# Reading a nanobody interface, mutant by mutant

The target is a serine/threonine protein kinase from Actinomycetes, possibly a single domain of it.

Target sequence: MNFLKKALAVGCATAAALAVTPATGNAASSPIAACGGGSYHQIDSHKLGNVATVYLLYNGTTNCVVTWRTNPGNPIRLLAAIAKQKSSGSIGPYINDDDKYTTYAGPVKVDAPGTCIDWGGGVTLNGVWTVWYDGPSHCG

Starting nanobody, numbered sequentially along the chain: QLQLVESGGGLVQAGGSMRLSCAASGSVKQHPMGWHRQAPGKQRELVAAIRHDLLLYDDSVKGRFTISRDNTKNTVYLQMNSLKVEDTAVYYCARESYAAGRFAYWGQGTQVTVSS

Folding the sequences together gives this model.
Amino acid sequence: MNFLKKALAVGCATAAALAVTPATGNAASSPIAACGGGSYHQIDSHKLGNVATVYLLYNGTTNCVVTWRTNPGNPIRLLAAIAKQKSSGSIGPYINDDDKYTTYAGPVKVDAPGTCIDWGGGVTLNGVWTVWYDGPSHCG
Amino acid sequence: QLQLVESGGGLVQAGGSMRLSCAASGSVKQHPMGWHRQAPGKQRELVAAIRHDLLLYDDSVKGRFTISRDNTKNTVYLQMNSLKVEDTAVYYCARESYAAGRFAYWGQGTQVTVSS
């Protein structure tokens, strides 16, 4: 059983460096709030049918992805994922959040000033697990 | 055009292991690749996908299946461990045709049968 206030079922992990343990917390009220508020603003989005939207937010240094349900409800599988392009040209490593949520997956973040990212998300759409990605993009 | 040919399927006892291979006639390096399966009377479902270093798995196979690829051989693999009878299906290799998140190139499939 998950105790995260994104309304259930997740083992939380810190990015690549540490496993994130489940924790009790308040669910965010918006994609900006989920990314930490402050100077974050939306720079892109992609609709996953009429079920969820993948939001890309930026604060001048950090890119943040959340996948937000159009209509929160019983937990369904959601994915939020992001990676930056390395100086070698390869993309990775990815940071992702892939679990069942009532409202949203994420935030997942990378610091990529002046560097391209690969970003995306997923949701069960009409009974089919559906994922979408964009990248390399947003290279500023 | 791009052809995908699966191999490695067959009959295996529950609890056993099997590795599927998908040979591509072109590069797999920069493309999202996936394994799907279809059991009799059911819809085709995504089992595992790989994009760059991101690996995604259906909940029913997490911890048991591993997707990987060898870019020098243009081959994608599905290592299947701790197989269960419900893993019985035709397994299809697929490649996404563009960034819309839709798999558009499909192999002809390989049968995996798990006996109790």

Every structure and outcome here comes from a prediction model, and none from a binding experiment.

## CDR2 and the surface around target Y94 and L79

We begin with two mutations in the binder's CDR2, D to F at position 53 and L to F at position 56. D53 rests against target P93 and hydrogen-bonds to the backbone of target Y94, while L56 leans on target L79. Is this mutant a weaker or stronger partner for the target than the starting design, our first template?

Prediction: Much weaker, it appears. The model cannot place the mutant on the target with confidence. A phenylalanine side chain cannot make aspartate's hydrogen bond, and both mutations add bulk, so either could be responsible. We keep the template.

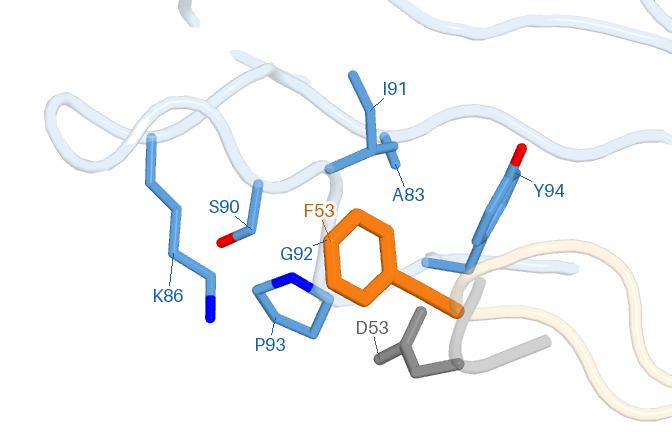
D to F at binder position 53, laid onto the template's pose near target I91, P93 and Y94, with the old side chain gray, the new one orange and target residues blue. These views use one predicted model apiece and draw its polar contacts as dashes; the discussion ignores those that don't recur across predictions.

Binder L54 lies against target Y94, N96 and Y133. With L to W at position 54, is the mutant worse at binding than the template?

Prediction: Yes, far worse. No reliable bound arrangement emerges. Tryptophan is hydrophobic too, but its broad, rigid ring system probably needs more room than these neighbours leave. L54 stays.

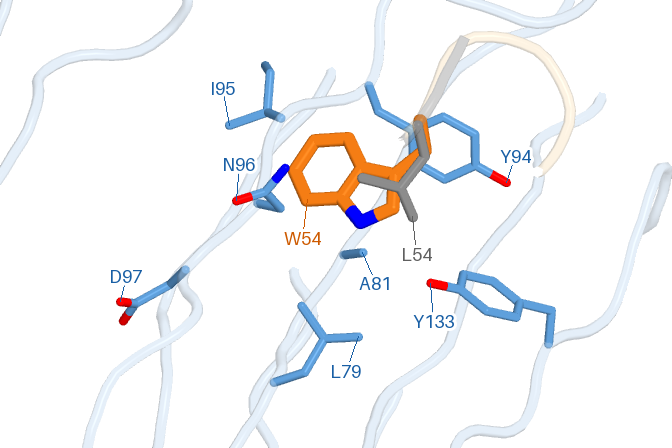
L to W at binder position 54, laid onto the template's pose among target Y94, N96 and Y133.

Now pair R to H at position 51 with L to A at position 56. Binder R51 forms a salt bridge with target D118, hydrogen-bonds to target Y94 and touches target Y133; binder L56 meets target L79. Does the pair disrupt association with the target?

Prediction: Yes, severely. The binder's placement becomes uncertain, and neither mutation is kept. Histidine is shorter than arginine and mostly uncharged, and alanine offers little of leucine's nonpolar surface. Either loss could matter, and this mutant cannot separate them.

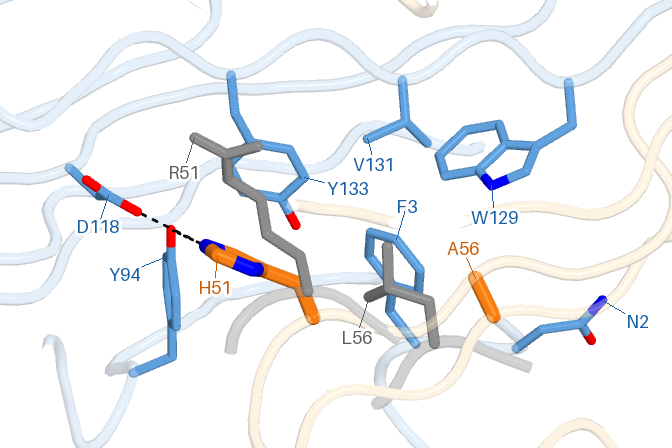
R to H at binder position 51 and L to A at position 56, with target Y94, D118, V131 and Y133.

Take a single mutation at the contact with target L79: L to N at position 56 of the binder. Does that make a weaker or stronger partner?

Prediction: Weaker by a wide margin. There is no dependable complex to inspect. Asparagine is close to leucine in size but polar, which suggests that this spot needs a hydrophobic side chain. The template is unchanged.

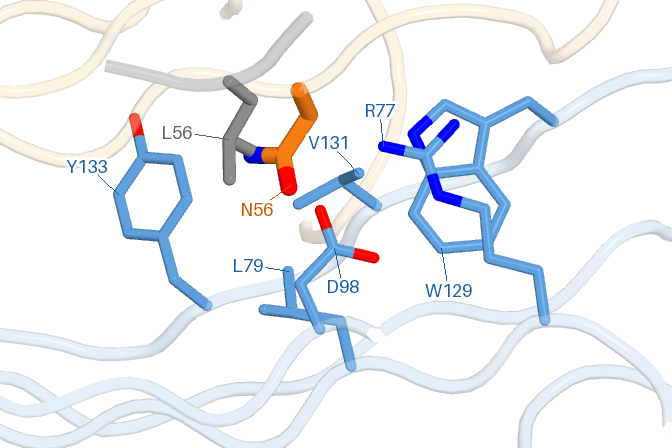
L to N at binder position 56, near target R77, L79 and V131.

The next mutant combines R to I at position 51 with Y to H at position 98, in CDR3. Recall that binder R51 reaches target Y94, D118 and Y133; binder Y98 has no consistent contact. Is this mutant worse at binding than the template?

Prediction: No, it is better, and it becomes the template. I51 gives up the salt bridge and hydrogen bond but nestles against target Y94 and Y133, while H98 grazes target W132. Binder P32 now meets target Y133 as binder L54 leaves it, and binder D53 settles against target Y94. A compact hydrophobic residue may suit the tyrosine rings better than arginine does, although neither mutation can take the credit alone.

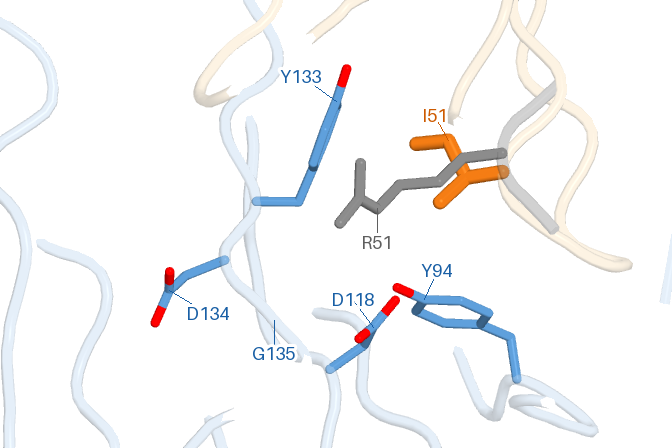
R to I at binder position 51, with target Y94, D118 and Y133.

Next door, binder H52 sits against I91 and Y94 in a target loop. Does H to M at position 52 disrupt association?

Prediction: Yes, association is weakened, so H52 stays. The model gives no trustworthy placement for the mutant. Perhaps a flat ring with polar nitrogens suits this loop better than a flexible, nonpolar chain.

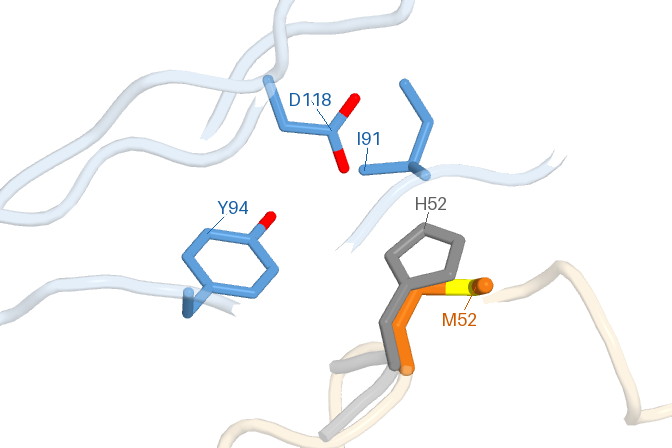
H to M at binder position 52, beside target I91, Y94 and D118.

In the current template, binder L54 touches target Y94 and N96. Does L to F at position 54 give a weaker or stronger partner?

Prediction: Much weaker, it seems, with no well-defined complex. Phenylalanine is smaller than tryptophan, yet both fare badly, so the site probably has little room for an aromatic ring. We retain leucine.

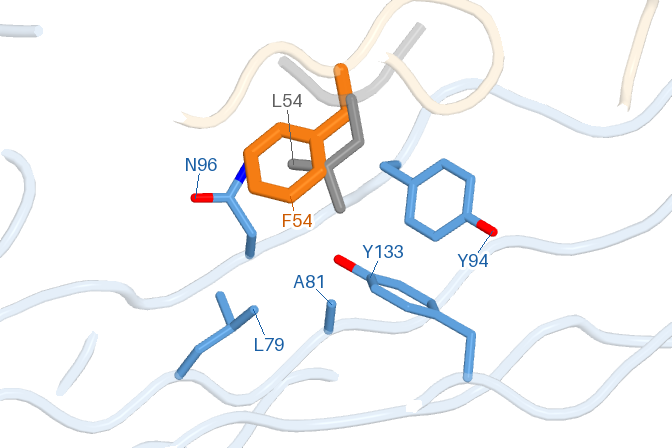
L to F at binder position 54, with target L79, Y94 and N96.

Binder L56 now lies against both L79 and V131 of the target. With L to Y at position 56, is the mutant worse at binding than the template?

Prediction: Yes, far worse, and it is set aside. The model cannot say with confidence where it sits. Tyrosine brings a larger, flatter shape and a hydroxyl to an aliphatic patch, and either feature might spoil the fit.

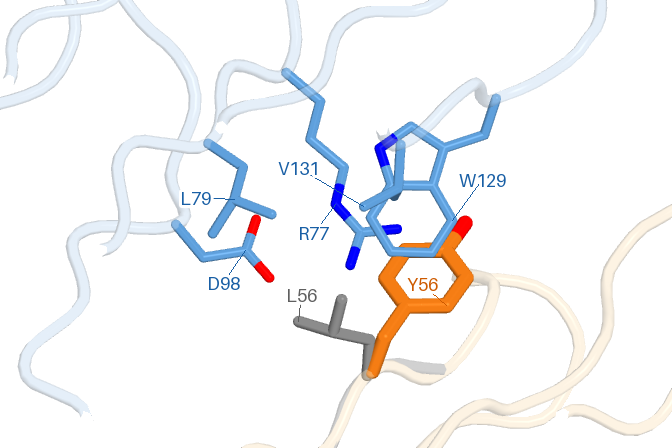
L to Y at binder position 56, laid onto the template's pose near target L79, W129 and V131.

## CDR3 and the target strand from V131 to Y133

In CDR3, binder E96 rests against target Y133 without forming a salt bridge to the target. Does E to F at position 96 disrupt association?

Prediction: No, association is strongly promoted, and this mutant is the new template. F96 contacts both W132 and Y133 of the target, and binder H98 now lies against target Y133 and D134. The likely reason is that a charged group, costly to shield from water, gives way to a ring well matched to an aromatic stretch of strand.

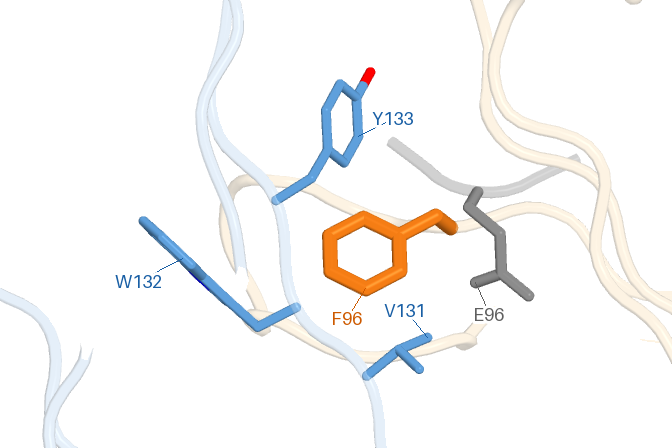
E to F at binder position 96, facing target V131, W132 and Y133.

Stay with binder F96 and its neighbours, target W132 and Y133. Does F to V at position 96 make a weaker or stronger partner?

Prediction: Much weaker, it appears. V96 still touches target Y133 but not W132. Binder H98 also loses target Y133 and D134, and binder D53 no longer presses against target Y94. Being hydrophobic seems insufficient here; the reach or flat face of the ring probably matters. F96 stays.

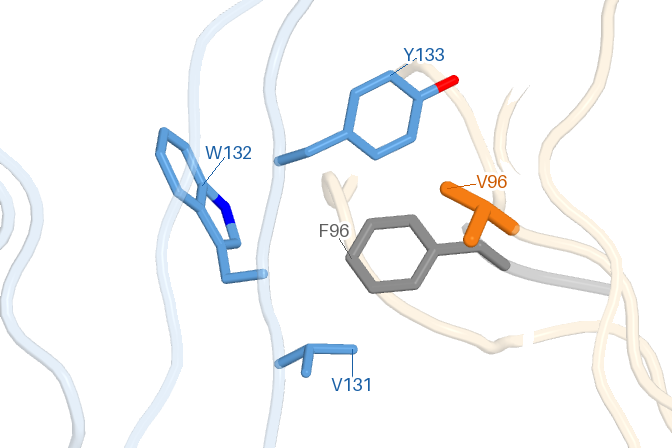
F to V at binder position 96, with target V131, W132 and Y133.

Binder L56 touches this same strand at target V131, as well as target L79. We have seen L to F at position 56 as half of a pair. On its own, does it leave the mutant worse at binding than the template?

Prediction: Yes, far worse, with no reliable placement. Phenylalanine lacks tyrosine's hydroxyl, so polarity cannot be the whole problem. Together with the asparagine result, this suggests a need for both leucine's shape and its nonpolar character. We keep L56.

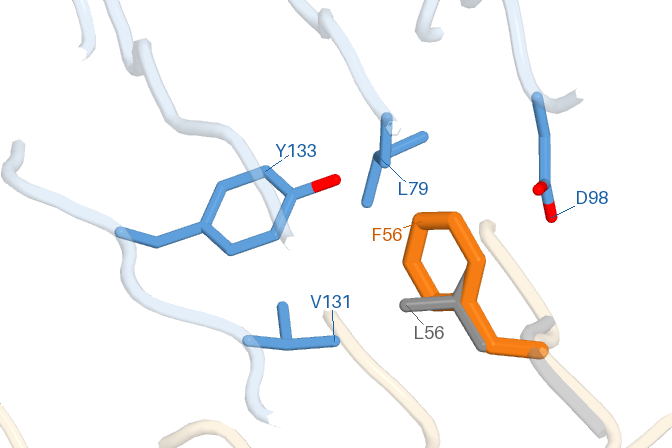
L to F at binder position 56, near target L79, V131 and Y133.

Binder H98 lies along target Y133, D134 and G135, where the strand runs into a loop. Does H to A at position 98 disrupt association?

Prediction: No, association is essentially unaffected. A98 makes no lasting contact with the target, so the histidine's contacts apparently add little on balance. A residue can sit at an interface without carrying it. The template keeps H98.

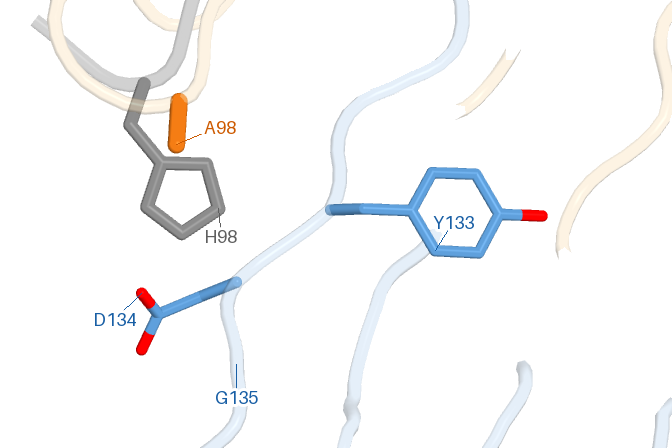
H to A at binder position 98, beside target Y133, D134 and G135.

## The binder's loops around target Y133, Y94 and V131

CDR1 also reaches target Y133, through binder P32. Does P to L at position 32 give a weaker or stronger partner?

Prediction: Stronger, it appears, and L32 joins the template. It touches the same target Y133. Meanwhile, binder H52 loses a hydrogen bond to target D118, binder D53 its close fit against target Y94, and binder D59 a salt bridge with target R77. These contacts do not explain the gain, though leucine may cover the ring better or free the loop's backbone.

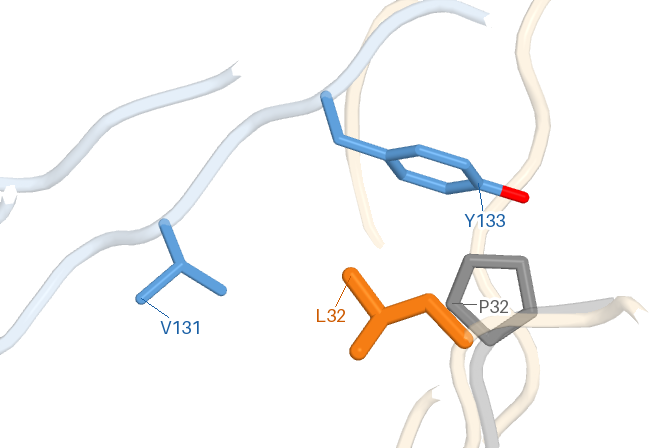
P to L at binder position 32, with target V131 and Y133.

Now combine H to R at position 52 with D to E at position 53. Binder H52 contacts target I91 and Y94, while binder D53 touches target P93 and hydrogen-bonds to the backbone of target Y94. Is this mutant worse at binding than the template?

Prediction: Yes, far worse, and neither mutation is kept. R52 holds the old contacts and adds a salt bridge to target D118, and binder D59 pairs with target R77 again. E53, however, only brushes target I91, G92 and P93, and the backbone hydrogen bond is gone. Glutamate may be too long to make that bond, but arginine could carry a cost of its own.

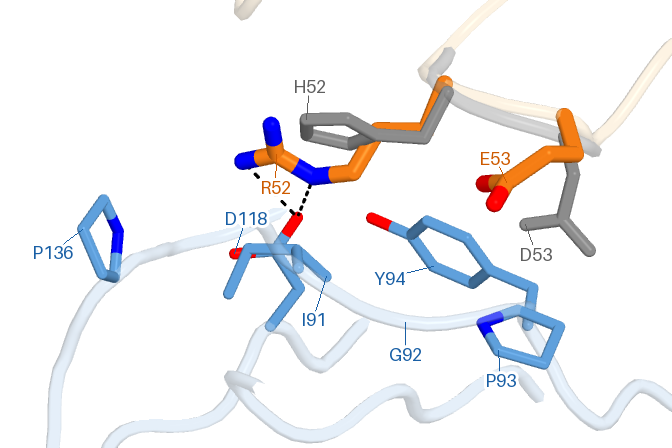
H to R at binder position 52 and D to E at position 53, with target I91, G92, P93, Y94 and D118.

In CDR1, binder Q30 makes only glancing contact with target Y133. Does Q to H at position 30 disrupt association?

Prediction: No, it is about the same. H30 skims target Y133 just as lightly, so this position is probably too peripheral for the exchange to matter. Q30 remains.

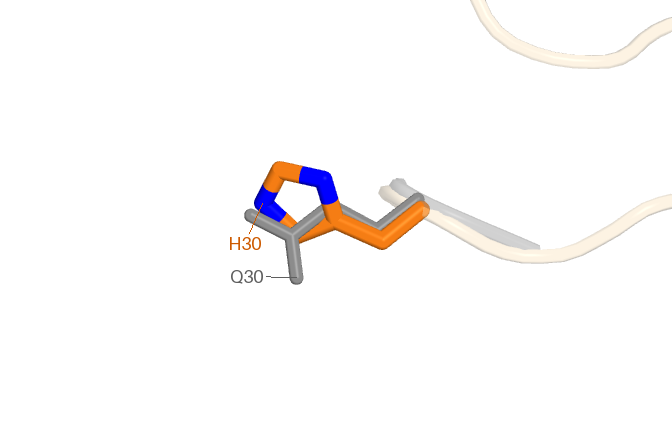
Q to H at binder position 30, with no target residue near enough to be drawn.

In CDR3, binder F103 rests on target V131. Does F to L at position 103 make a weaker or stronger partner?

Prediction: Much weaker, it appears. L103 has no stable contact with the target, and binder F96 loses target W132 and Y133. Binder H52 regains its hydrogen bond to target D118 and binder L56 its contact with target V131, without making up the difference. F103 may both touch the target and help hold F96 against it, and it stays.

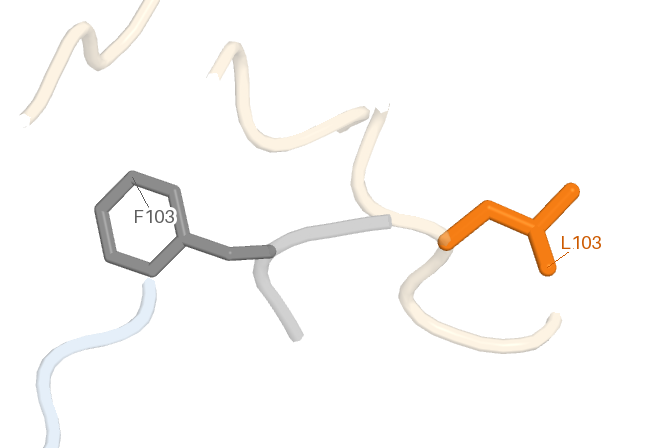
F to L at binder position 103, with the template laid onto the mutant's pose and no target residue near enough to be drawn.

## The whole interface

The best design overall carries P to L at position 32, R to I at position 51, E to F at position 96 and Y to H at position 98. Its complex is confidently modelled, and it is predicted to bind far better than the starting nanobody.

Its sequence: QLQLVESGGGLVQAGGSMRLSCAASGSVKQHLMGWHRQAPGKQRELVAAIIHDLLLYDDSVKGRFTISRDNTKNTVYLQMNSLKVEDTAVYYCARFSHAAGRFAYWGQGTQVTVSS

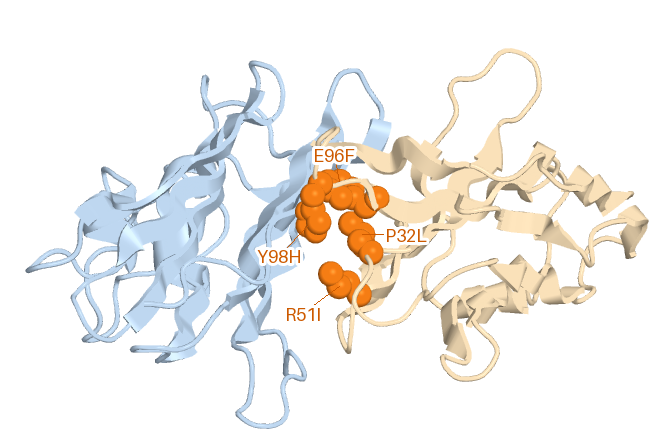
The whole final complex, with the target pale blue, the binder pale orange and side chains that differ from the start as orange spheres.

So what does this target want from a binder? Along its strand from V131 to Y133, the predictions favor hydrophobic cover: phenylalanine at binder positions 96 and 103, and leucine over proline at 32. Binder I51 spans target Y94 and Y133, though it is favored only as part of a pair with H98. Binder framework residues Q43 and L46 extend the modelled interface toward target N126, V128 and W129, but their importance is untested.

In the rest of CDR2, the predictions favor a close fit: histidine at 52, leucine at 54 and 56, and probably aspartate at 53, which bonds to the target's backbone but is never varied alone. Binder positions 30 and 98 appear more forgiving.

The predictions argue against aromatic rings at binder positions 54 and 56, a polar residue at 56, methionine at 52, and smaller aliphatic side chains at 96 or 103. Nor do they reliably reward a salt bridge to target D118. What they favor is a nonpolar side chain sized to its site, aromatic where CDR3 meets the strand and aliphatic beside target L79 and N96.